The target was a bacterial protein of the MoaD/ThiS family, whose members are small sulfur carriers with a ubiquitin-like fold.

Target sequence: MKIKVELKGFPIVSDVIGKKSLELDIDGRTLSDVIENLIGLYGTKVKEAFYDEKGRFDPIIQVALNGKTFVSPEEFGRPILQDGDTVAFLLLLAGG

The starting binder, an antibody Fv: VH: QVQLVQSGAEVKKPGSSVKVSCKASGYTSTSSAIHWVRQAPGQGLEWMGWIFLKTGYTQYNEKFKGRVTITADKSTSTAYMELSSLRSEDTAVYYCARTDLYGAYWGQGTTVTVSS VL: DIQMTQSPSSLSASVGDRVTITCKASQNVIYPVAWYQQKPGKAPKSLISSGNRLESGVPSRFSGSGSGTDFTLTISSLQPEDFATYFCQQNFDAPYTFGQGTKVEIK

Co-folded model of the target and the binder:
Amino acid sequence: MKIKVELKGFPIVSDVIGKKSLELDIDGRTLSDVIENLIGLYGTKVKEAFYDEKGRFDPIIQVALNGKTFVSPEEFGRPILQDGDTVAFLLLLAGG
Amino acid sequence: QVQLVQSGAEVKKPGSSVKVSCKASGYTSTSSAIHWVRQAPGQGLEWMGWIFLKTGYTQYNEKFKGRVTITADKSTSTAYMELSSLRSEDTAVYYCARTDLYGAYWGQGTTVTVSS
Amino acid sequence: DIQMTQSPSSLSASVGDRVTITCKASQNVIYPVAWYQQKPGKAPKSLISSGNRLESGVPSRFSGSGSGTDFTLTISSLQPEDFATYFCQQNFDAPYTFGQGTKVEIK
Repeated sequence: MKIKVELKGFPIVSDVIGKKSLELDIDGRTLSDVIENLIGLYGTKVKEAFYDEKGRFDPIIQVALNGKTFVSPEEFGRPILQDGDTVAFLLLLAGG
Repeated sequence: QVQLVQSGAEVKKPGSSVKVSCKASGYTSTSSAIHWVRQAPGQGLEWMGWIFLKTGYTQYNEKFKGRVTITADKSTSTAYMELSSLRSEDTAVYYCARTDLYGAYWGQGTTVTVSS
Repeated sequence: DIQMTQSPSSLSASVGDRVTITCKASQNVIYPVAWYQQKPGKAPKSLISSGNRLESGVPSRFSGSGSGTDFTLTISSLQPEDFATYFCQQNFDAPYTFGQGTKVEIK
């Protein structure tokens, strides 16, 4: 399925990739599949941006689906994605 | 609870530099972003740039590119913003804001006055 | 750069009134904007994160809504402590610009 990835709000990764947005063709329906695909394409610096030393997804990174639904890391394994969905990774000034 | 304490007010001459500090107390995490925001007298808020403490990555508003430098010292839990080549238009209150997994916190502000 | 335009620039209201502040982006921003409260002589206070999520300790009378280019902060029943200036901010693309502010005054 085709997933749009938006990285304008997470320039650490967009600078590594050289793109502020991209389209992925993934074999799966989960946010974990999107993240694994990005790491596989662009390497360990992408992994280090997303994960802490203990392998946990960094909680300061916000994940938004289609500009409205924010998804917690506990839900990254759920098959919630549909073809043409937009996934954004953000470091926000207002966190929590 | 995280509290941010900024360095004191400064009076500077045009052409000089200022370095404002922002020290966090309480819990601190490398998974934190430190933003710098300024407010000129009677004006709104202006984003200057940020640093991601985990990686040291910085991003600046292009308006200030070449004049602003944001750094952090993890050992003292202190972030810094240095603004060079000061002009009268740089007279403002400078705020640091920290975001982490517990919320967003603002420093008390540092008044920088640039006058000849 | 994405410009954020708030309306109105100021308003007068009474305690108990429903207050609505709008924020318009110059281009489509994918995520809801953040909202801040600032009282005279004080630092800004974060009210609502970009996910329309209330910050810890913020009363439920505050809510954010909207998408695309048009966003709204609503105070359902204005309280004496709510008289302040309010700012929106987009976090979609750097520079992460603020609106010019909306001053809410007592009538």

The site took in the target's C-terminal stretch from L90 onward, the surface around P11 and I12, and the loop bearing D58, P59 and I60. Residues are numbered sequentially along each chain, not by an antibody scheme. Every structure and binding outcome here was computed rather than measured. Each round modified the incumbent, the best design so far, and was judged against it.

## Round 1

Heavy T55->Y, A97->V and A104->Y replaced small residues that grazed target I12, L93 and the L93 to G95 stretch, respectively. What they did to predicted binding was leave it about as it was. Heavy Y55 hydrogen-bonded to the target backbone at E48 and A49, and heavy Y104 lay along target A94 to G96. Heavy W50 and K54 lost contacts, however, which may have offset the gains.

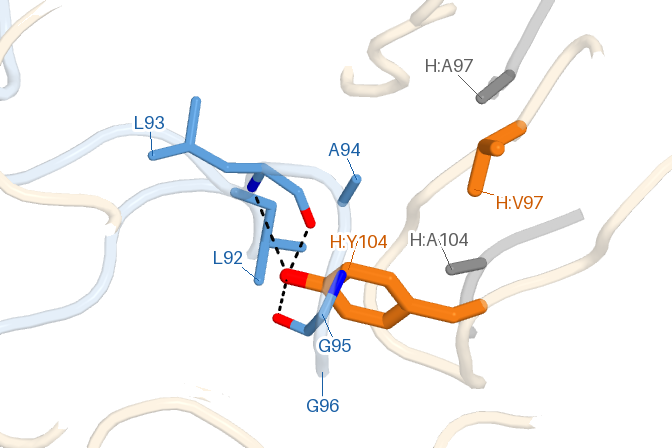
Heavy A104->Y and A97->V beside target L92 to G96, with old side chains in gray, new ones in orange and target residues in blue. Each close-up shows one of several predicted models, with close polar atoms joined by dashes; the text follows the consensus of the predictions, so the two can differ.

## Round 2

Light Y96->T removed a ring that skimmed target K8, G9 and P11. The prediction made this a neutral replacement for binding. The threonine only brushed target L93, suggesting that the ring had contributed little.

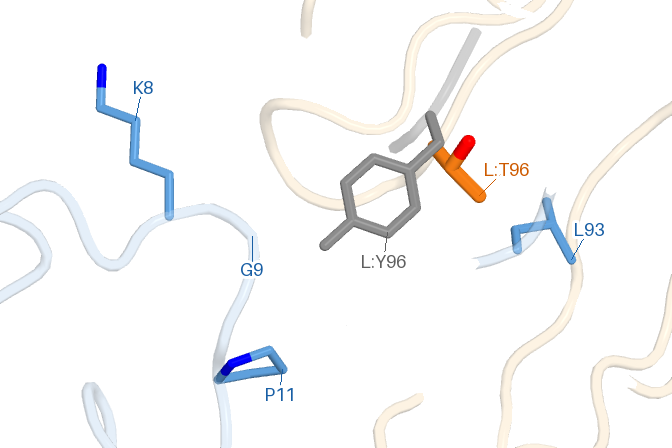
Light Y96->T with target K8, G9, P11 and L93.

## Round 3

Heavy D100->S removed an acid at the fringe of target G95 and G96, while light S49->E changed a framework residue resting against target A94. There was reason to expect weaker binding. The variant could not be placed reliably on the target. Glutamate may have crowded the target's tail, or the aspartate may have supported the heavy CDR3 loop.

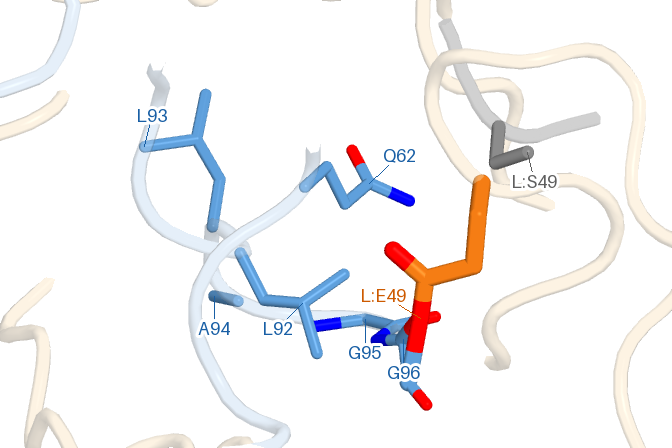
Light S49->E with target Q62 and L92 to G96.

## Round 4

Heavy D100->L changed the same aspartate near the target's terminal glycines, and light D93->T changed one lying against target K8. Together they made for a much worse predicted binder, again with no trustworthy bound structure. Both setbacks had removed heavy D100, hinting at a structural role, though it was never replaced alone.

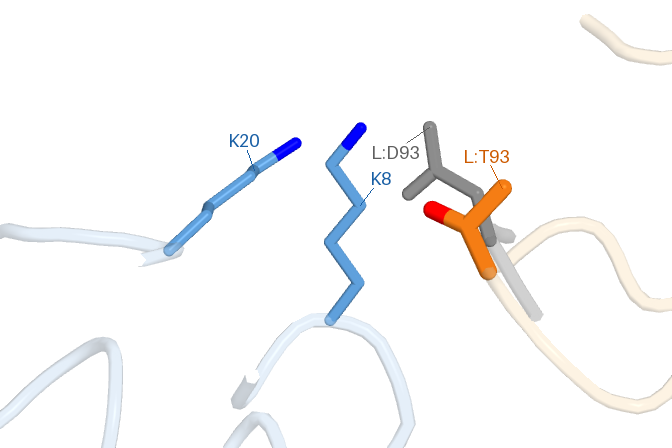
Light D93->T near target K8 and K20, with the variant overlaid on the earlier design's pose.

## Round 5

Heavy S31->F gave up a hydrogen bond to target D58, and heavy T55->V altered a marginal contact with target I12. In the model, the pair left the binder holding on about as tightly. The phenylalanine leaned against target D52 and D58, while the valine stayed marginal. Added surface contact perhaps made up for the lost bond.

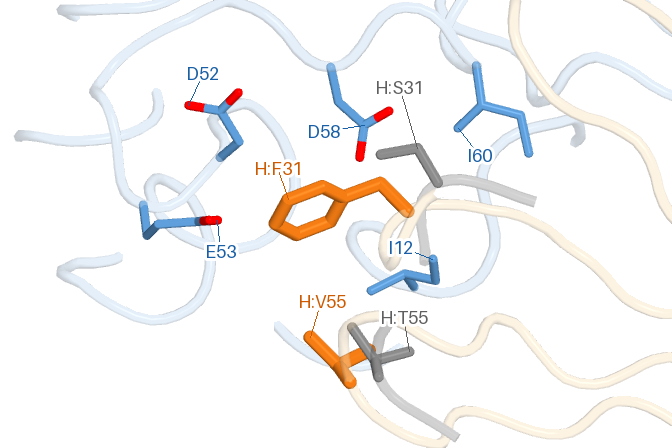
Heavy S31->F and T55->V with target I12, D52, D58 and I60.

## Round 6

Light R53->T shortened a side chain that brushed target Q62 and G96. If tested, it would be expected to come out level with the incumbent. The threonine kept no consistent contact, so the arginine had probably added little in this design.

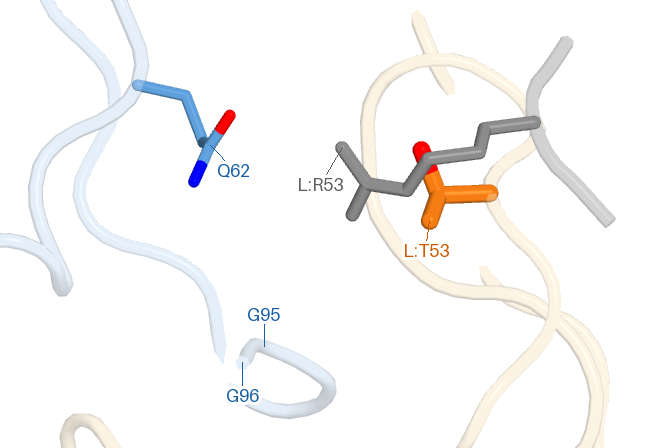
Light R53->T with target Q62, G95 and G96.

## Round 7

Heavy S32->R, light P32->L and light A34->L enlarged residues just within reach of target I60, F70 and A94, respectively. Their net effect on predicted binding was to leave it unchanged. The arginine formed a salt bridge with target D58, and the leucines met target F70, L90 and L93. But heavy W50 left target P11 and I12, and light Y31 left target L90, so the added bulk seemed to trade one set of contacts for another.

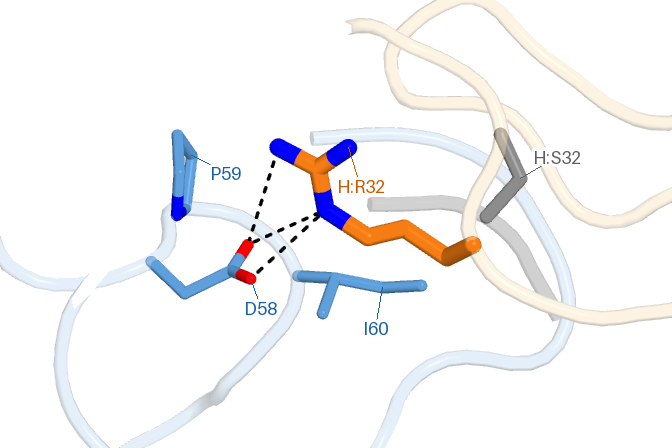
Heavy S32->R with target D58, P59 and I60.

## Round 8

Heavy K54->L replaced a lysine that formed a salt bridge with target D58 and hydrogen-bonded to the target backbone at E48 and A49. Heavy G103->H came with it, at a position grazing target G95. The pair amounted to a large predicted downgrade, and no dependable complex emerged. Leucine can make none of those polar bonds, although histidine could also have strained a loop that needed glycine.

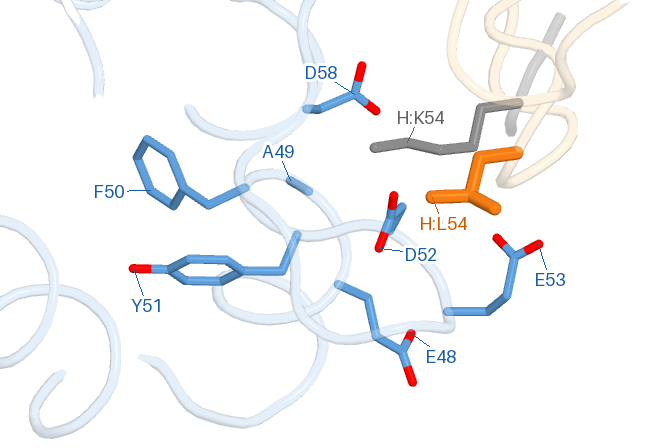
Heavy K54->L with target E48 to E53 and D58.

## Round 9

Heavy L101->T put a smaller, more polar residue where leucine rested on target P59. There was reason to expect binding neither stronger nor weaker. Threonine kept the contact, suggesting that the proline did not need a large partner. The starting design remained the incumbent.

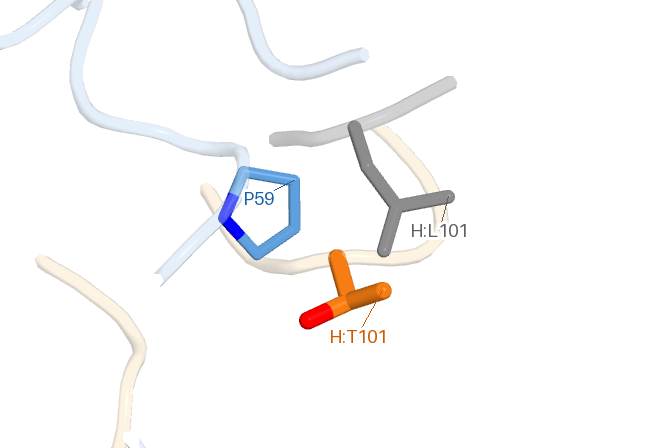
Heavy L101->T with target P59.

## Round 10

Heavy H35->I changed a residue pressed against target L93, and light E55->Q neutralized an acid at the edge of target A94 and G95. Against the target, these made for a better predicted binder, which became the incumbent. The isoleucine retained target L93, now joined by heavy W50, and the glutamine lay near target G96. Light S50 gained a hydrogen bond to target Q62. A more hydrophobic seat for the leucine could have helped, as could less negative charge near the target's terminal carboxylate.

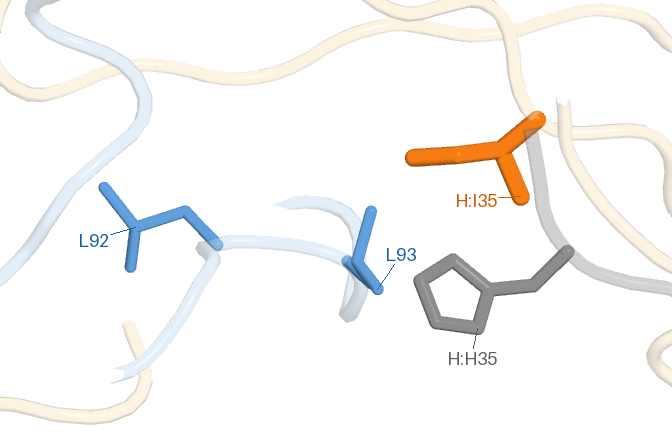
Heavy H35->I with target L92 and L93.

## Round 11

Heavy I35->H restored the original histidine opposite target L93 while keeping light Q55. By the prediction, this probably left the binder holding about as tightly, so the incumbent kept its isoleucine. The histidine made only glancing contact with target L93. Since undoing this replacement cost little, light E55->Q was the likelier source of the previous gain.

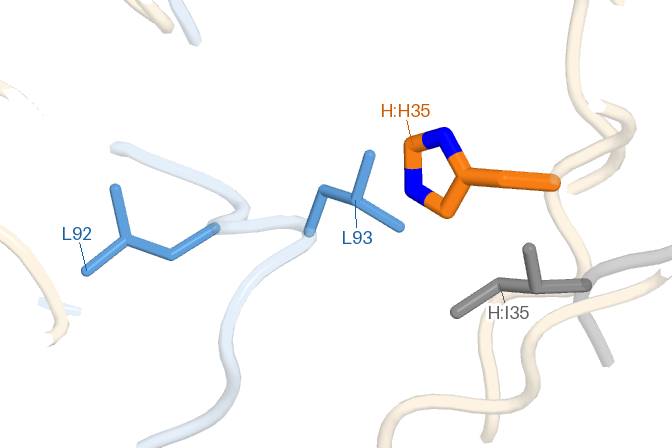
Heavy I35->H with target L92 and L93.

## Round 12

Light S50->T, N91->K and D93->G came together. The serine had hydrogen-bonded to target Q62, the asparagine to the target backbone at L91, L93 and A94, and the aspartate had lain against target K8. If tested, the variant would be expected to fall far behind the incumbent. Threonine kept its bond, but lysine held the backbone only at target L93, and glycine made no lasting contact. Losing an amide that can both donate and accept hydrogen bonds plausibly loosened the tail, though losing the acid may also have mattered.

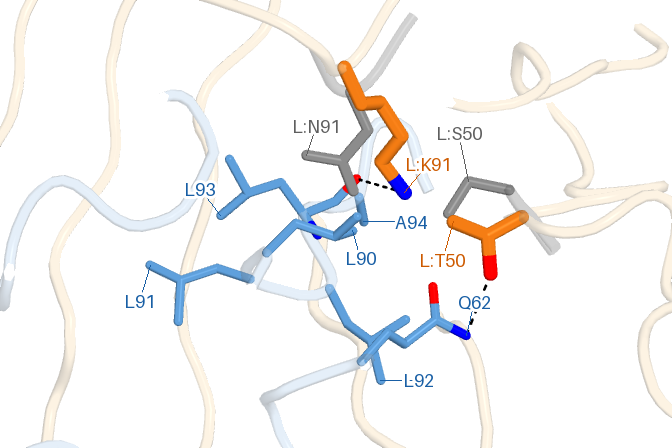
Light N91->K and S50->T with target Q62 and L90 to A94.

## Round 13

Heavy K54->R exchanged one positive residue for another, where lysine paired with target D58 and bonded to the target backbone at E48. What this did to predicted binding was strengthen it, and the variant became the incumbent. Arginine kept the salt bridge, lay against target D52, and bonded to the target backbone at E48, A49 and Y51. Its broad guanidinium group probably suited this cluster of carbonyls and acids better than lysine's amine, a reading consistent with the earlier leucine variant.

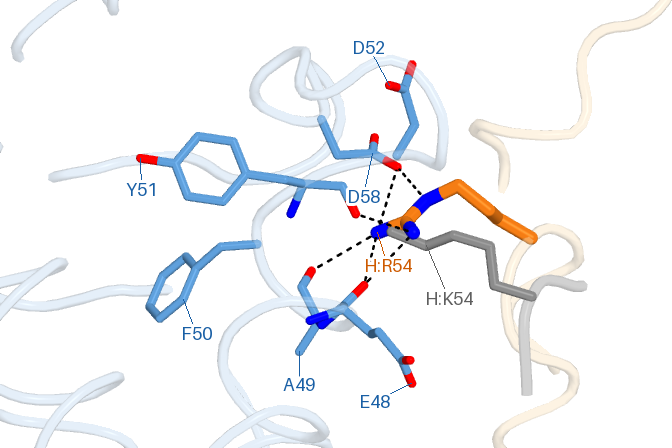
Heavy K54->R with target E48 to D52 and D58.

## Round 14

Heavy S31->G removed a side chain that bonded to target D58 and touched P59. Alongside it, heavy A33->P altered a slight contact with target I60 and L93, and light Y31->V removed a ring lying on target A88 and L90. The set was a predicted downgrade. Proline settled against target I60, but glycine lost the hydrogen bond, and valine met target F70 and L90 while losing A88. Either loss, or the proline's rigidity, could have been responsible.

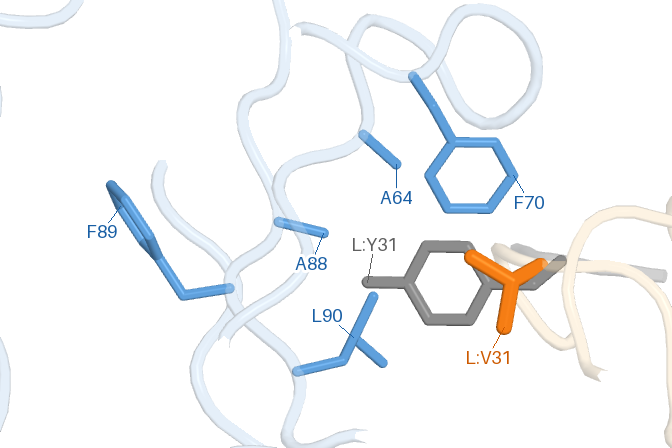
Light Y31->V with target A64, F70, A88, F89 and L90.

## Round 15

Heavy L101->F changed the partner of target P59, and light Y31->F removed the hydroxyl from the ring on target A88 and L90. Light D93->E lengthened an acid that touched target K8 and formed a salt bridge with K20. There was reason to expect stronger binding, and all three entered the incumbent. Heavy F101 and light E93 kept their predecessors' partners, while light F31 spread across target A64, F70, A88, F89 and L90. A plain ring may have fitted that hydrophobic patch better than tyrosine or valine, but no variant isolated its effect.

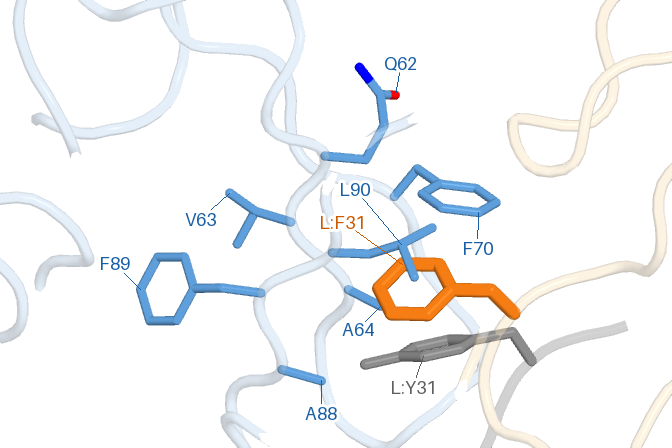
Light Y31->F with target Q62 to A64, F70 and A88 to L90.

## Round 16

Heavy Y57->W replaced a tyrosine that covered target P11 and I12 and hydrogen-bonded to D15. Light S49->N enlarged a serine nestled against target G95 and G96. Together they made for a much worse predicted binder. Tryptophan kept the packing but lost the hydrogen bond. Asparagine additionally reached target L92, while heavy T99 and light Q55 lost their bonds to the tail's backbone. Both the missing hydroxyl and crowding of the tail were plausible causes.

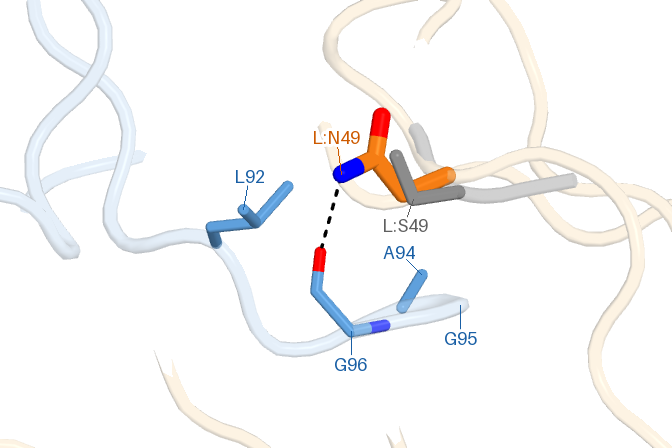
Light S49->N with target L92, A94, G95 and G96.

## Round 17

Heavy A33->I enlarged a residue grazing target I60 and L93, and heavy F52->I removed a ring touching target I12 and I60. Light F92->M removed another from target E6 and K8. In the model, these probably left binding about as tight, and the incumbent stood. Both isoleucines met target I60, with heavy I33 also reaching target L92 and heavy I52 reaching target L91. Methionine kept only the existing backbone bond to target G9, so gains and losses may have balanced.

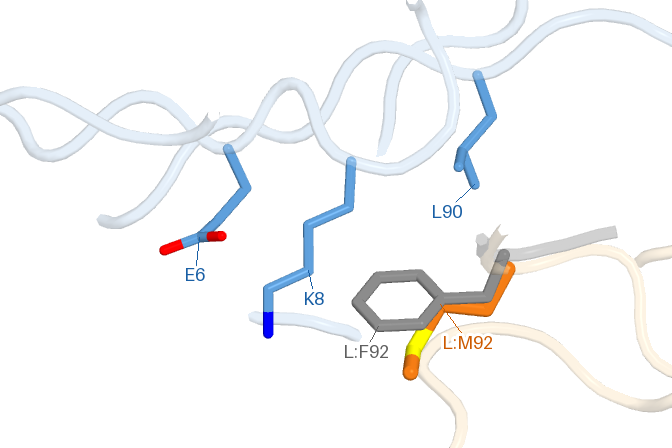
Light F92->M with target E6, K8 and L90.

## The resulting design

The best design came from round 15 and carried heavy H35->I, K54->R and L101->F with light Y31->F, E55->Q and D93->E. It was predicted to bind far better than the starting antibody, with a confidently modelled interface.

Final sequence: VH: QVQLVQSGAEVKKPGSSVKVSCKASGYTSTSSAIIWVRQAPGQGLEWMGWIFLRTGYTQYNEKFKGRVTITADKSTSTAYMELSSLRSEDTAVYYCARTDFYGAYWGQGTTVTVSS VL: DIQMTQSPSSLSASVGDRVTITCKASQNVIFPVAWYQQKPGKAPKSLISSGNRLQSGVPSRFSGSGSGTDFTLTISSLQPEDFATYFCQQNFEAPYTFGQGTKVEIK

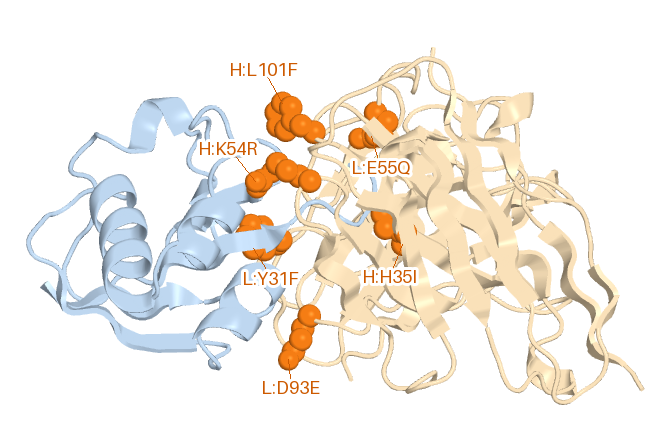
The whole final complex, with the target in pale blue, the binder in pale orange and side chains that differ from the start as orange spheres.

## What the target wants

The predictions favored a binder that held the target's tail through its backbone, using light N91, S49, Y36 and Q55 and heavy T99, while heavy W50 and I35 flanked target L93. The preferred arrangement had an amide at light 91, a small residue at light 49 and a neutral one at light 55.

The clearest single preference was arginine at heavy 54, facing target D58 and the nearby backbone carbonyls. Elsewhere, the best design placed phenylalanine at light 31 on the hydrophobic patch around target F70 and L90, an acid at light 93 near target K8 and K20, and tyrosine at heavy 57 to cover target P11 and I12 while bonding to D15.

The predictions argued against losing the positive charge at heavy 54, removing the acids at heavy 100 or light 93, replacing light N91 or heavy Y57, and enlarging light 49 or heavy 103, although each warning came from combined replacements. Heavy 35 and 101 and light 53 and 96 were more tolerant. Bulk added around the edges tended to rearrange contacts without improving predicted binding.